User: How can a binder grip a largely helical surface where small hydrophobic patches lie among acidic and basic side chains? It has to cover the patches without stranding the polar groups beside them.

The target is D-malate degradation protein R from Gammaproteobacteria: MNKLQAMEVFVQVVDTGGFTRASENLKLPKATVSTLIQSLEASLSVKLLNRTTRHVSVTADGAAYYERCIRILSEVRDAEDSVGRNRLSPAGACGLMRLPAWPAR

The starting nanobody is: QVQLQESGGGLVQAGGSLRLSCAASGSTDNIGVMGWYRQAPGKEREQVAGIIRSGLAKYADSVKGRFTISRDNDTVYLQMNSLKPEDTAVYYCAAGLAGSRGGFSYMDYWGQGTQVTVSS

Backbone model:
């Protein structure tokens, strides 16, 4: 199992509130999204999500894991950017220079 | 492109309440997080609250118990109760794209801001 991919899939499902939009955003089949989440849960021996036909909700373990995943994936992106893979203009998200994301307080 | 329109700001006495709303329009399919930031004169902009589509919410310590964020699709609300003069600031709606970019911490789109003034 690609653990980083499974984390990305999990974050997308939580952020979008559903498997369908996560599937569209990731350009992965919906069944693949579901399988990656199930494999992640199995490897951790916990439930991260509760599903309904319309929305997903996050378990307590899922909420904690989500926050960790955000940090891990951010560090991976920063590492990749530092070696020039995505080295672009300093204004990478044009129009956002006046309001950068805050550091955690 | 996404456009954010805030409303609900104004002048209120200390101890009072206000409700802010922010509607997102445009290409909103990939918006994951929506939230509120504020900036008081002479201070850095700070996160107030954020909420993602799955319902997870996060609050600054200074507003926990007094402010409640809620979301209905692409509209986010901030109920502000027990307001203090220290809450005086311009409140900005913000939205971030779904995915690994930053959860509650990274915002791709910003509103123009709405003034909240709390008099003592």
């Amino acid at each position: 199992m690609n653990k980083l991919q499974a984390m990305e899939v999990f974050v997308q499902v939580v952020d979008t509130g559903g498997f369908t939009r996560a599937s569209e955003n990731l350009k992965l089949p919906k069944a693949t999204v579901s399988t990656l989440i199930q494999s992640l849960e199995a490897s951790l021996s916990v439930k991260l999500l509760n599903r309904t036909t319309r929305h997903v909700s996050v378990t307590a373990d899922g909420a904690a894991y989500y926050e960790r995943c955000i940090r891990i994936l951010s560090e991976v992106r920063d590492a990749e950017d530092s070696v020039g893979r995505n080295r672009l203009s300093p204004a990478g998200a044009c129009g956002l220079m006046r309001l950068p994301a805050w550091p955690a307080r | 492109q996404v456009q954010l329109q805030e409303s609900g700001g104004g002048l209120v006495q200390a101890g009072g309440s206000l409700r802010l709303s922010c509607a997102a329009s445009g290409s909103t399919d990939n918006i994951g997080v929506m939230g509120w930031y504020r900036q008081a004169p002479g201070k850095e902009r700070e996160q107030v609250a954020g909420i993602i589509r799955s319902g997870l919410a996060k609050y600054a310590d200074s507003v926990k118990g007094r402010f409640t964020i809620s979301r209905d699709n692409d509209t986010v609300y901030l109920q502000m109760n027990s307001l203090k003069p220290e809450d005086t600031a311009v409140y900005y709606c913000a939205a971030g794209l779904a995915g690994s970019r930053g959860g509650f911490s990274y915002m791709d789109y910003w509103g123009q801001g709405t003034q909240v003034t709390v008099s003592s």

Advisor: Every structure and outcome here comes from computation rather than an assay. Numbering is sequential along each chain, and residues are the binder's unless I assign them to the target.

At the start, CDR1 hydrogen-bonds to target Arg21 and Asn25, CDR2 covers target Val14 and Tyr66, and CDR3 reaches target Asp15 and Arg77. The framework rests against target Trp102.

User: What happens with Gly99Tyr and Asp108Lys in CDR3?

Advisor: The pair ranks lower than the start. The Gly99 backbone hydrogen-bonds to target Asp15, while Asp108 has no stable partner. The variant cannot be placed reliably, so its contacts are unknown and neither substitution can be singled out.

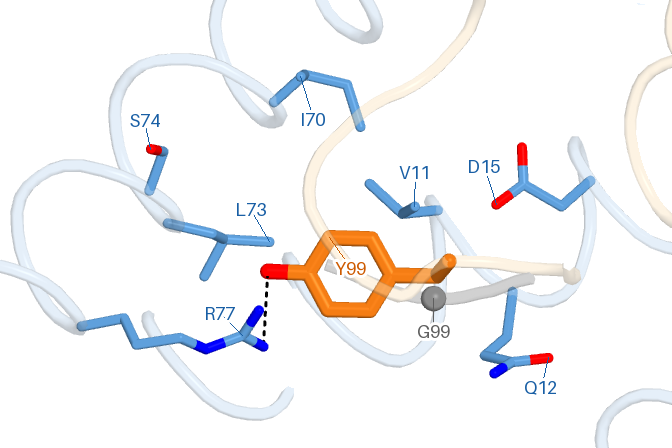
Gly99Tyr near target Gln12, Asp15 and Arg77, with the old side chain gray, the new one orange and target residues blue. Here and below, any dashes link polar atoms that lie close in one sampled model; the text follows the consensus of the predictions, so the two can differ.

User: And Arg53Pro, Leu56Asn and Gly99Arg?

Advisor: They are expected to reduce affinity. In CDR2, Arg53 lies against target Thr16, and Leu56 against target Ala63 and Tyr66. No dependable pose emerges, but proline may distort the loop, and asparagine may suit that hydrophobic patch poorly.

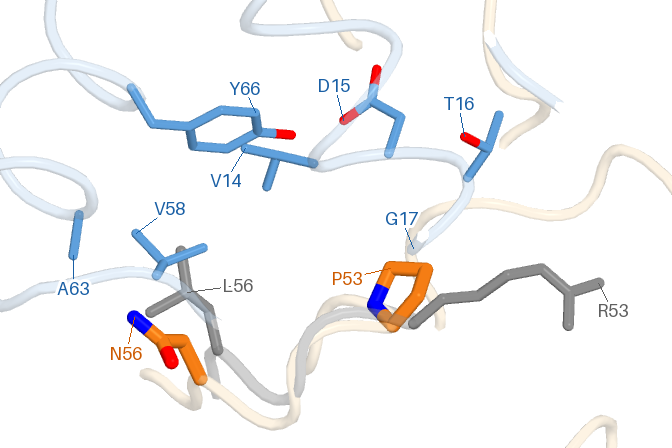
Arg53Pro and Leu56Asn near target Thr16, Ala63 and Tyr66.

User: What about Ile52Leu in CDR2, with Ala98Tyr and Arg101Trp in CDR3?

Advisor: This round also ranks lower. Ile52 covers target Val14 and Tyr66, Ala98 only grazes the surface, and Arg101 leans on target Arg77. Removing that like-charge pairing brings no net benefit here, and the new pose is too uncertain to show why.

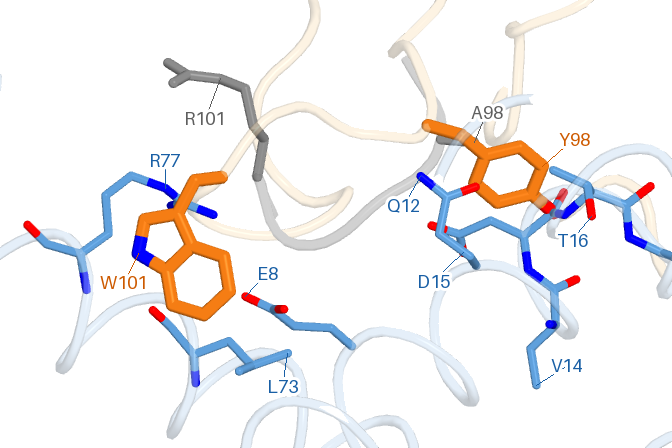
Ala98Tyr and Arg101Trp, overlaid on the earlier pose, near target Gln12, Asp15 and Arg77.

User: How do Asp29Glu and Ala98His fare?

Advisor: By the model, the variant is less likely to bind. Asp29 in CDR1 holds target Arg21 through its backbone. Histidine might crowd the spot Ala98 occupies near target Gln12 and Thr16, though no trustworthy pose confirms it.

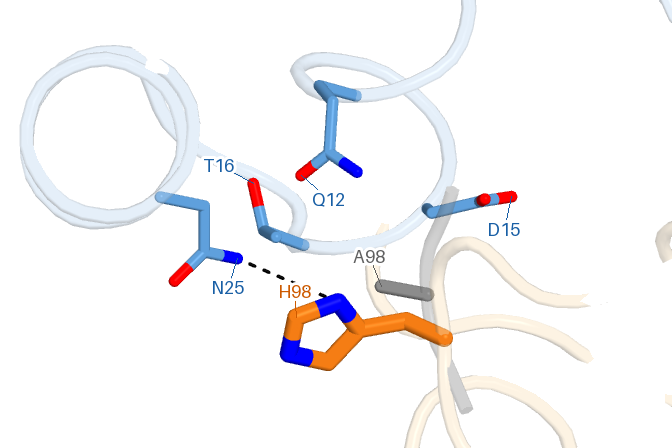
Ala98His near target Gln12, Asp15, Thr16 and Asn25.

User: And Asp29Glu with Met107Val instead?

Advisor: The ranking is about unchanged, so the start remains the running best. Glu29 only brushes target Arg21, and CDR3 position 107 has no steady contact either way. The pose shifts, adding a Gly103 backbone bond to target Tyr66. Since Glu29 is tolerated here, His98 is the likelier cause of the previous loss.

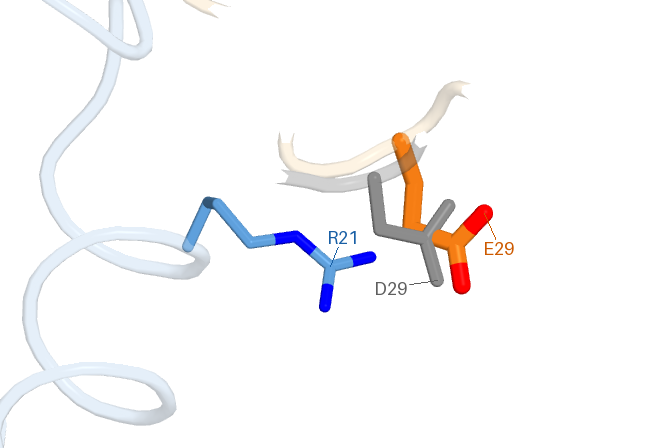
Asp29Glu beside target Arg21.

User: What do Arg53Ile and Ser100Asp do?

Advisor: They are computed to be unfavorable. Ser100 in CDR3 touches target Leu73 and hydrogen-bonds to target Arg77. Aspartate looks complementary to that arginine, but Arg53's contact with target Thr16 is also at stake, and the unresolved pose cannot separate the effects.

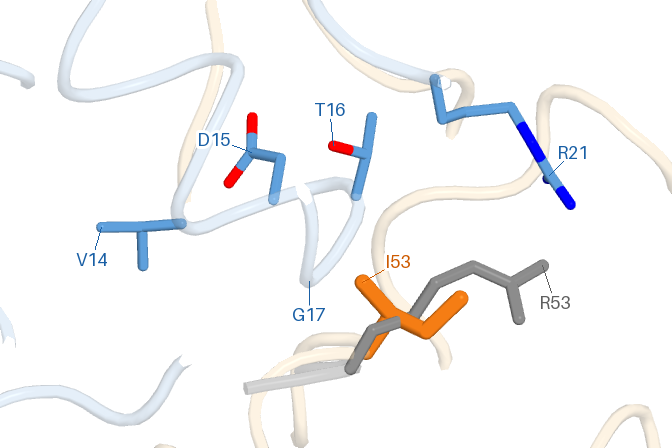
Arg53Ile near target Thr16 and Arg21.

User: How about Leu56Phe, Gly99Ile and Ser100Gly?

Advisor: The trio ranks lower, with no reliable placement. Glycine removes the hydroxyl that Ser100 offers target Arg77. Each round replacing Gly99 has lost ground, which suggests a need for its size or flexibility, although it never changes alone.

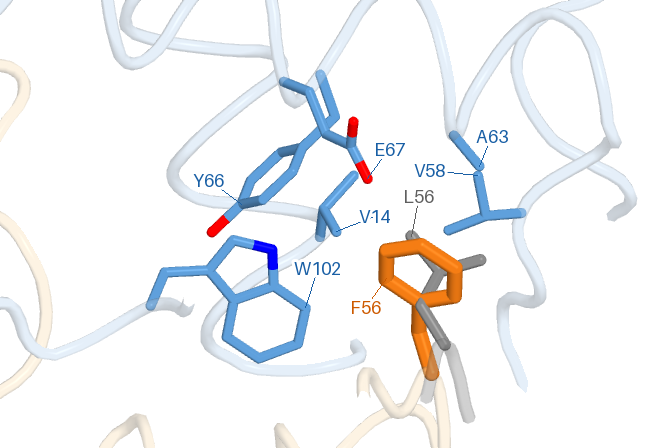
Leu56Phe near target Val14, Ala63 and Tyr66.

User: What comes of Arg53Lys with Gly102Pro?

Advisor: The pair is expected to enhance affinity and becomes the running best. Lys53 keeps the contact with target Thr16 without the close approach to positive target Arg21. In CDR3, Gly102 scarcely reaches target Ile70, whereas Pro102 sits on target Val11. As the pose shifts, the Gly103 backbone bonds to target Asp15 and Tyr66, and Gly99 releases that aspartate. Proline may steady the loop, but either substitution could contribute.

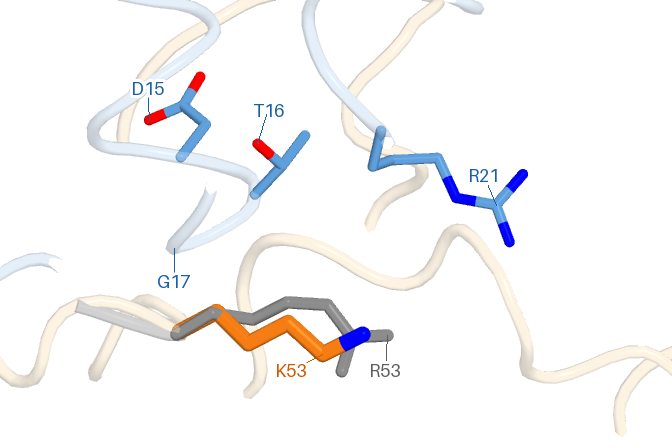
Arg53Lys near target Thr16 and Arg21.

User: From there, what about Asn30His and Pro102Phe?

Advisor: They rank far lower. Asn30 in CDR1 touches target Arg21 and hydrogen-bonds to target Asn25, while Pro102 meets target Val11. Larger rings may fit neither place, though the variant's pose is undetermined.

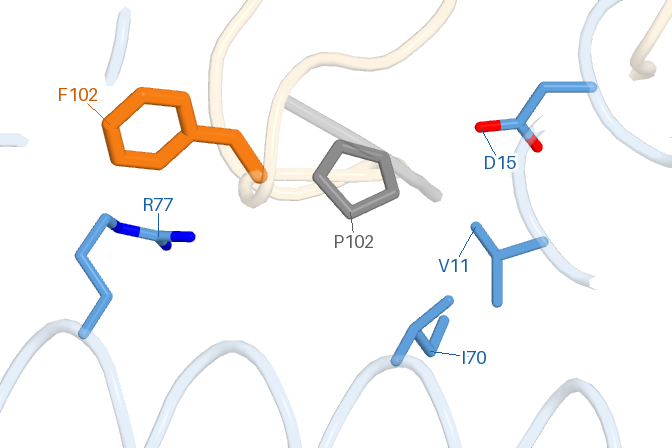
Pro102Phe, overlaid on the earlier pose, near target Val11 and Ile70.

User: And Ala98Ser with Tyr106Phe, both in CDR3?

Advisor: Predicted affinity falls. In the running best, the Ala98 backbone bonds to target Gln12, and Tyr106 skims target Leu99 and Ala101. With no credible new pose, these contacts do not explain the cost of such modest changes.

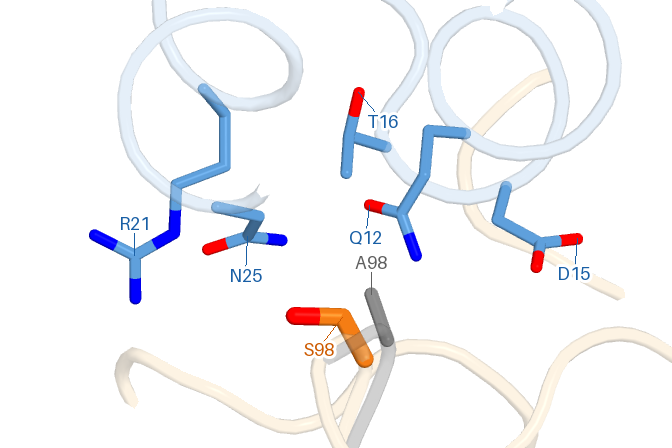
Ala98Ser near target Gln12, Thr16 and Asn25.

User: What of Gly32Ser, Lys53Asn and Gly103Phe?

Advisor: The model makes binding far less likely. Gly32 in CDR1 grazes target Asp15, Lys53 meets target Thr16, and Gly103 bonds to target Asp15 and Tyr66. A phenyl ring could obstruct that close backbone approach, but the new arrangement is uncertain.

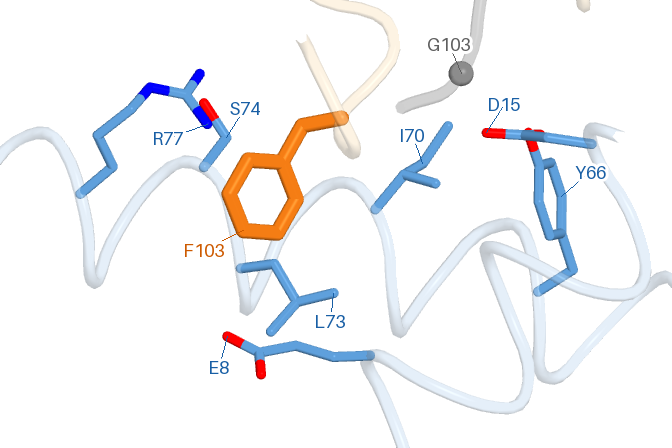
Gly103Phe, overlaid on the earlier pose, near target Asp15, Tyr66 and Ile70.

User: How do Asn30Tyr and Met107Ala compare?

Advisor: They are computed to be strongly unfavorable, without a settled pose. Met107 hardly touches target Ala101, so losing Asn30's bond to target Asn25 seems the likelier cause, consistent with the histidine round.

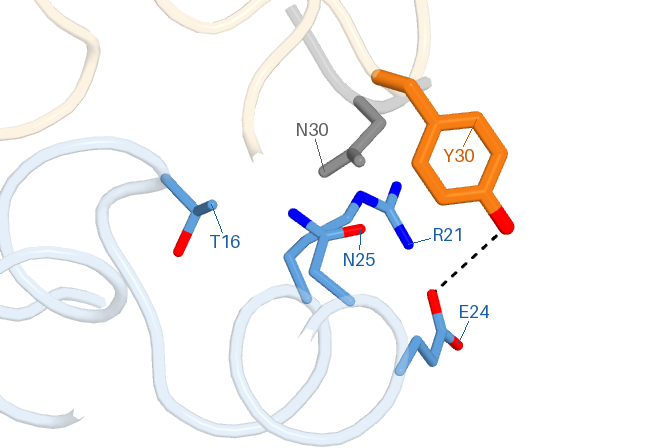
Asn30Tyr near target Arg21, Glu24 and Asn25.

User: What about Ile52Thr with Lys53Arg?

Advisor: This ranks far higher, and both carry forward. Thr52 gives up isoleucine's contact with target Tyr66, but lies against target Val14 and Asp15 and hydrogen-bonds to the valine's backbone. The restored Arg53 still meets target Thr16 and now pairs backbone to backbone with target Asp15.

In the shifted pose, Val33 reaches target Asp15 and Leu56 target Val14, while Pro102 leaves target Val11 and Gly103 releases target Tyr66. Closer pairing with the target's backbone plausibly outweighs those losses.

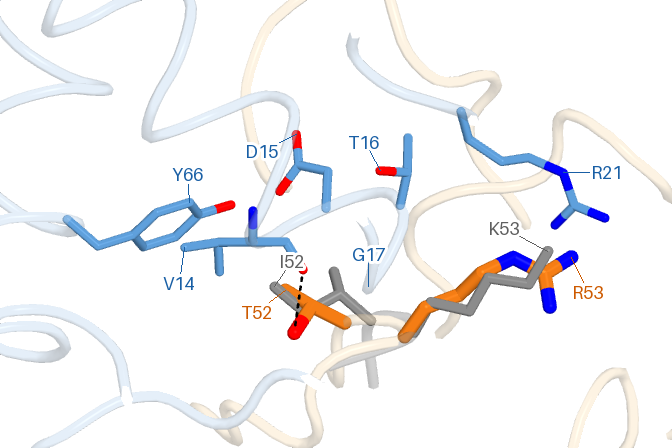
Ile52Thr and Lys53Arg near target Val14, Asp15 and Thr16.

User: And Gly32Asn with Arg101Trp?

Advisor: They are expected to reduce affinity sharply. Asn32 presses on target Asp15, and Trp101 spreads over target Ser74, Arg77 and Asp78 without arginine's charge conflict. However, Asn30 loses target Asn25, and framework Tyr92 loses target Trp102. The added packing apparently fails to compensate.

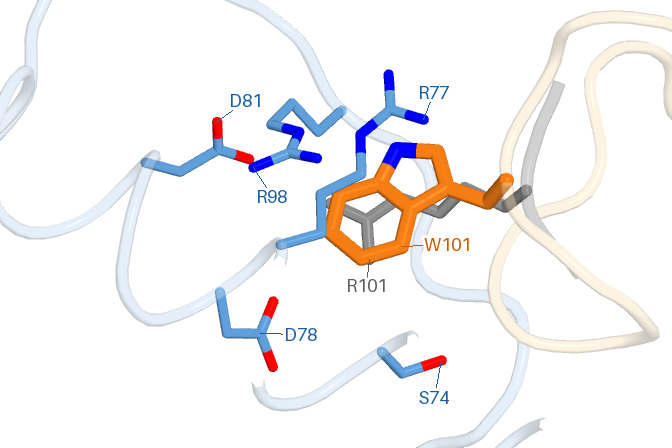
Arg101Trp near target Ser74, Arg77 and Asp78.

User: What happens with Ser54Met and Gly103Asn?

Advisor: The variant ranks lower. Ser54 in CDR2 bonds to the backbone of target Val14 through both its hydroxyl and its own backbone. Met54 trades those bonds for packing that includes target Val13, Val14 and Val58. Asn103 loses glycine's bond to target Asp15, and the shifted pose separates Asn30 from target Asn25. Broader contact seems a poor exchange for these hydrogen bonds.

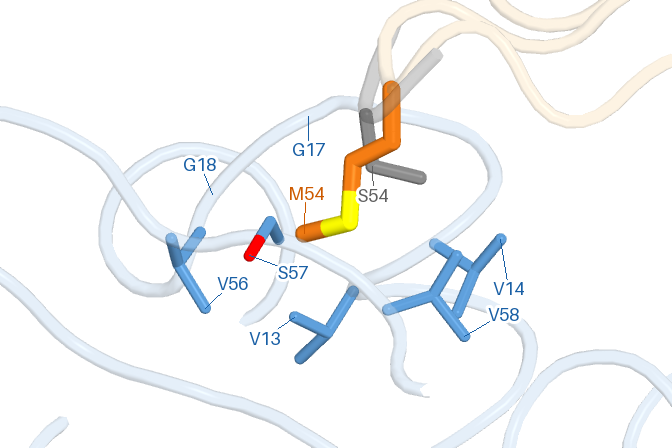
Ser54Met near target Val13, Val14 and Val58.

User: How about Thr52Arg and Lys58Thr in CDR2?

Advisor: Binding becomes less likely, by the model. Arg52 hydrogen-bonds to target Tyr66 instead of the target Val14 backbone, and Thr58 cannot keep lysine's salt bridge to target Glu67. The pose also moves, so several losses could be responsible.

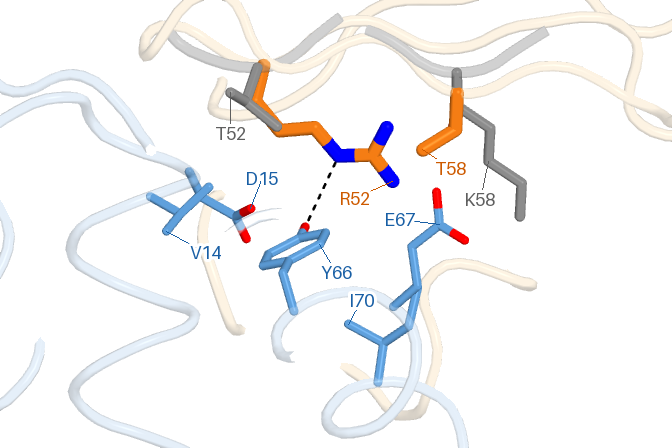
Thr52Arg and Lys58Thr near target Val14, Tyr66 and Glu67.

User: What do Gly32Ala, Thr52Leu and Ser100Glu do?

Advisor: They are computed to be favorable, giving a new running best. Ala32 rests on target Asp15, which glycine only grazes. Leu52 exchanges threonine's hydrogen bond for coverage extending from target Val14 and Asp15 to Tyr66. Glu100 keeps the backbone bond to target Arg77, with no salt bridge predicted.

The pose shifts, bonding Gly99 to target Gln12 and returning Pro102 to target Val11 and Gly103 to target Tyr66, although the Lys58 salt bridge goes. Leu52 also appears in an earlier losing combination, so any benefit may depend on its neighbors.

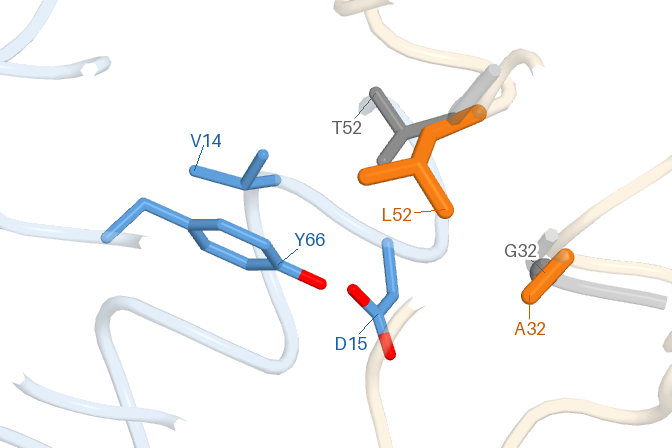
Thr52Leu and Gly32Ala near target Val14, Asp15 and Tyr66.

User: And Glu100Tyr with Pro102Arg?

Advisor: That pair ranks lower. Tyr100 lies on target Glu8 and Arg77 without the backbone bond. Arg102 swaps proline's packing on target Val11 and Ile70 for a salt bridge to target Asp15, and Arg101 gains one to target Asp78. Yet Asn30 and Gly99 lose their hydrogen bonds, suggesting that the charge pairs come at the expense of fit.

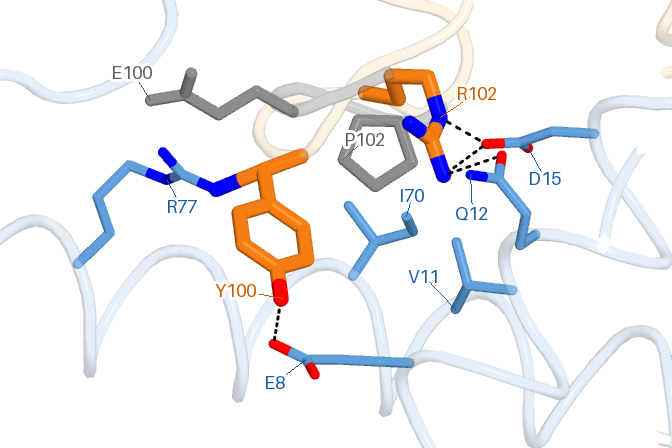
Pro102Arg and Glu100Tyr near target Glu8, Asp15 and Arg77.

User: What about Ala98Leu and Gly103Pro?

Advisor: Expected affinity drops steeply. Leu98 reaches target Thr16 and Arg21, where alanine makes little contact. Pro103 touches target Asp15 but lacks glycine's bonds to it and to target Tyr66, perhaps partly because proline has no backbone NH. The pose moves, and Asn30 again loses target Asn25.

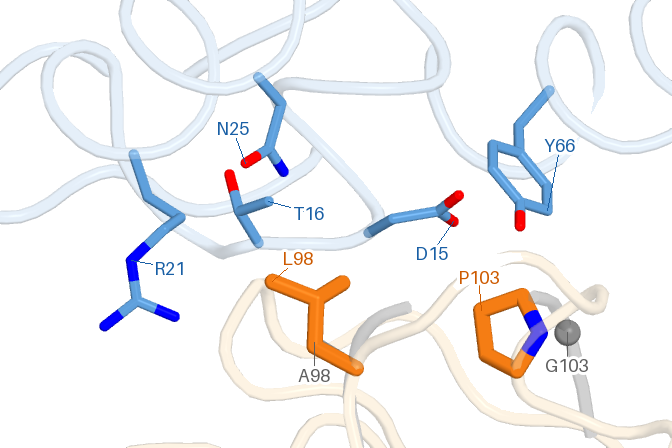
Gly103Pro and Ala98Leu near target Asp15, Thr16, Arg21 and Tyr66, with the old binder overlaid on the new pose.

User: Which design is best overall?

Advisor: The one carrying Gly32Ala, Ile52Leu, Ser100Glu and Gly102Pro relative to the start. It ranks far higher than the start, and its interface is confidently predicted.

Its sequence is: QVQLQESGGGLVQAGGSLRLSCAASGSTDNIAVMGWYRQAPGKEREQVAGILRSGLAKYADSVKGRFTISRDNDTVYLQMNSLKPEDTAVYYCAAGLAGERPGFSYMDYWGQGTQVTVSS

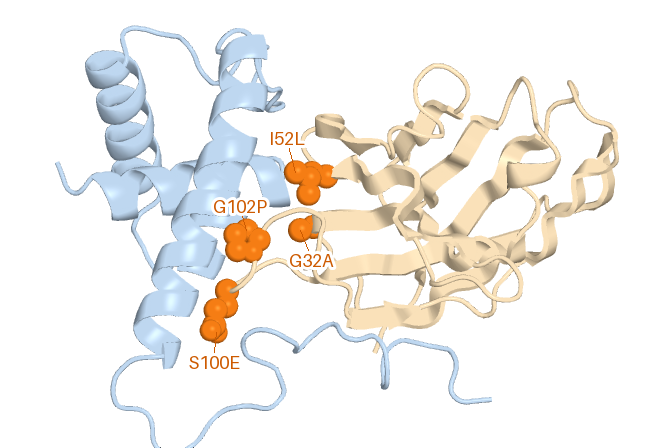
The final complex, with the target pale blue, the binder pale orange and side chains that differ from the start as orange spheres.

User: So what does this target want from a binder?

Advisor: The predictions favor close backbone hydrogen bonding around target Val14 and Asp15, bordered by moderate hydrophobic packing. In CDR2, that means leucine or threonine at 52, Arg53 on target Thr16, the small hydroxyl of Ser54, and Leu56 over target Val14, Ala63 and Tyr66. CDR1 supplies Asn30's amide for target Asn25 and a small residue at 32.

In CDR3, they favor Ala98, glycines at 99 and 103, serine or glutamate at 100 beside target Arg77, and Pro102 against target Val11 and Ile70. Framework Arg45 and Tyr92 support target Trp102.

They disfavor combinations that put bulk at 98, 99 or 103, aromatic rings at 30, or tryptophan at 101, and those that gain packing or salt bridges while disrupting several hydrogen bonds. Because substitutions always come in groups, these preferences for individual positions remain inferences.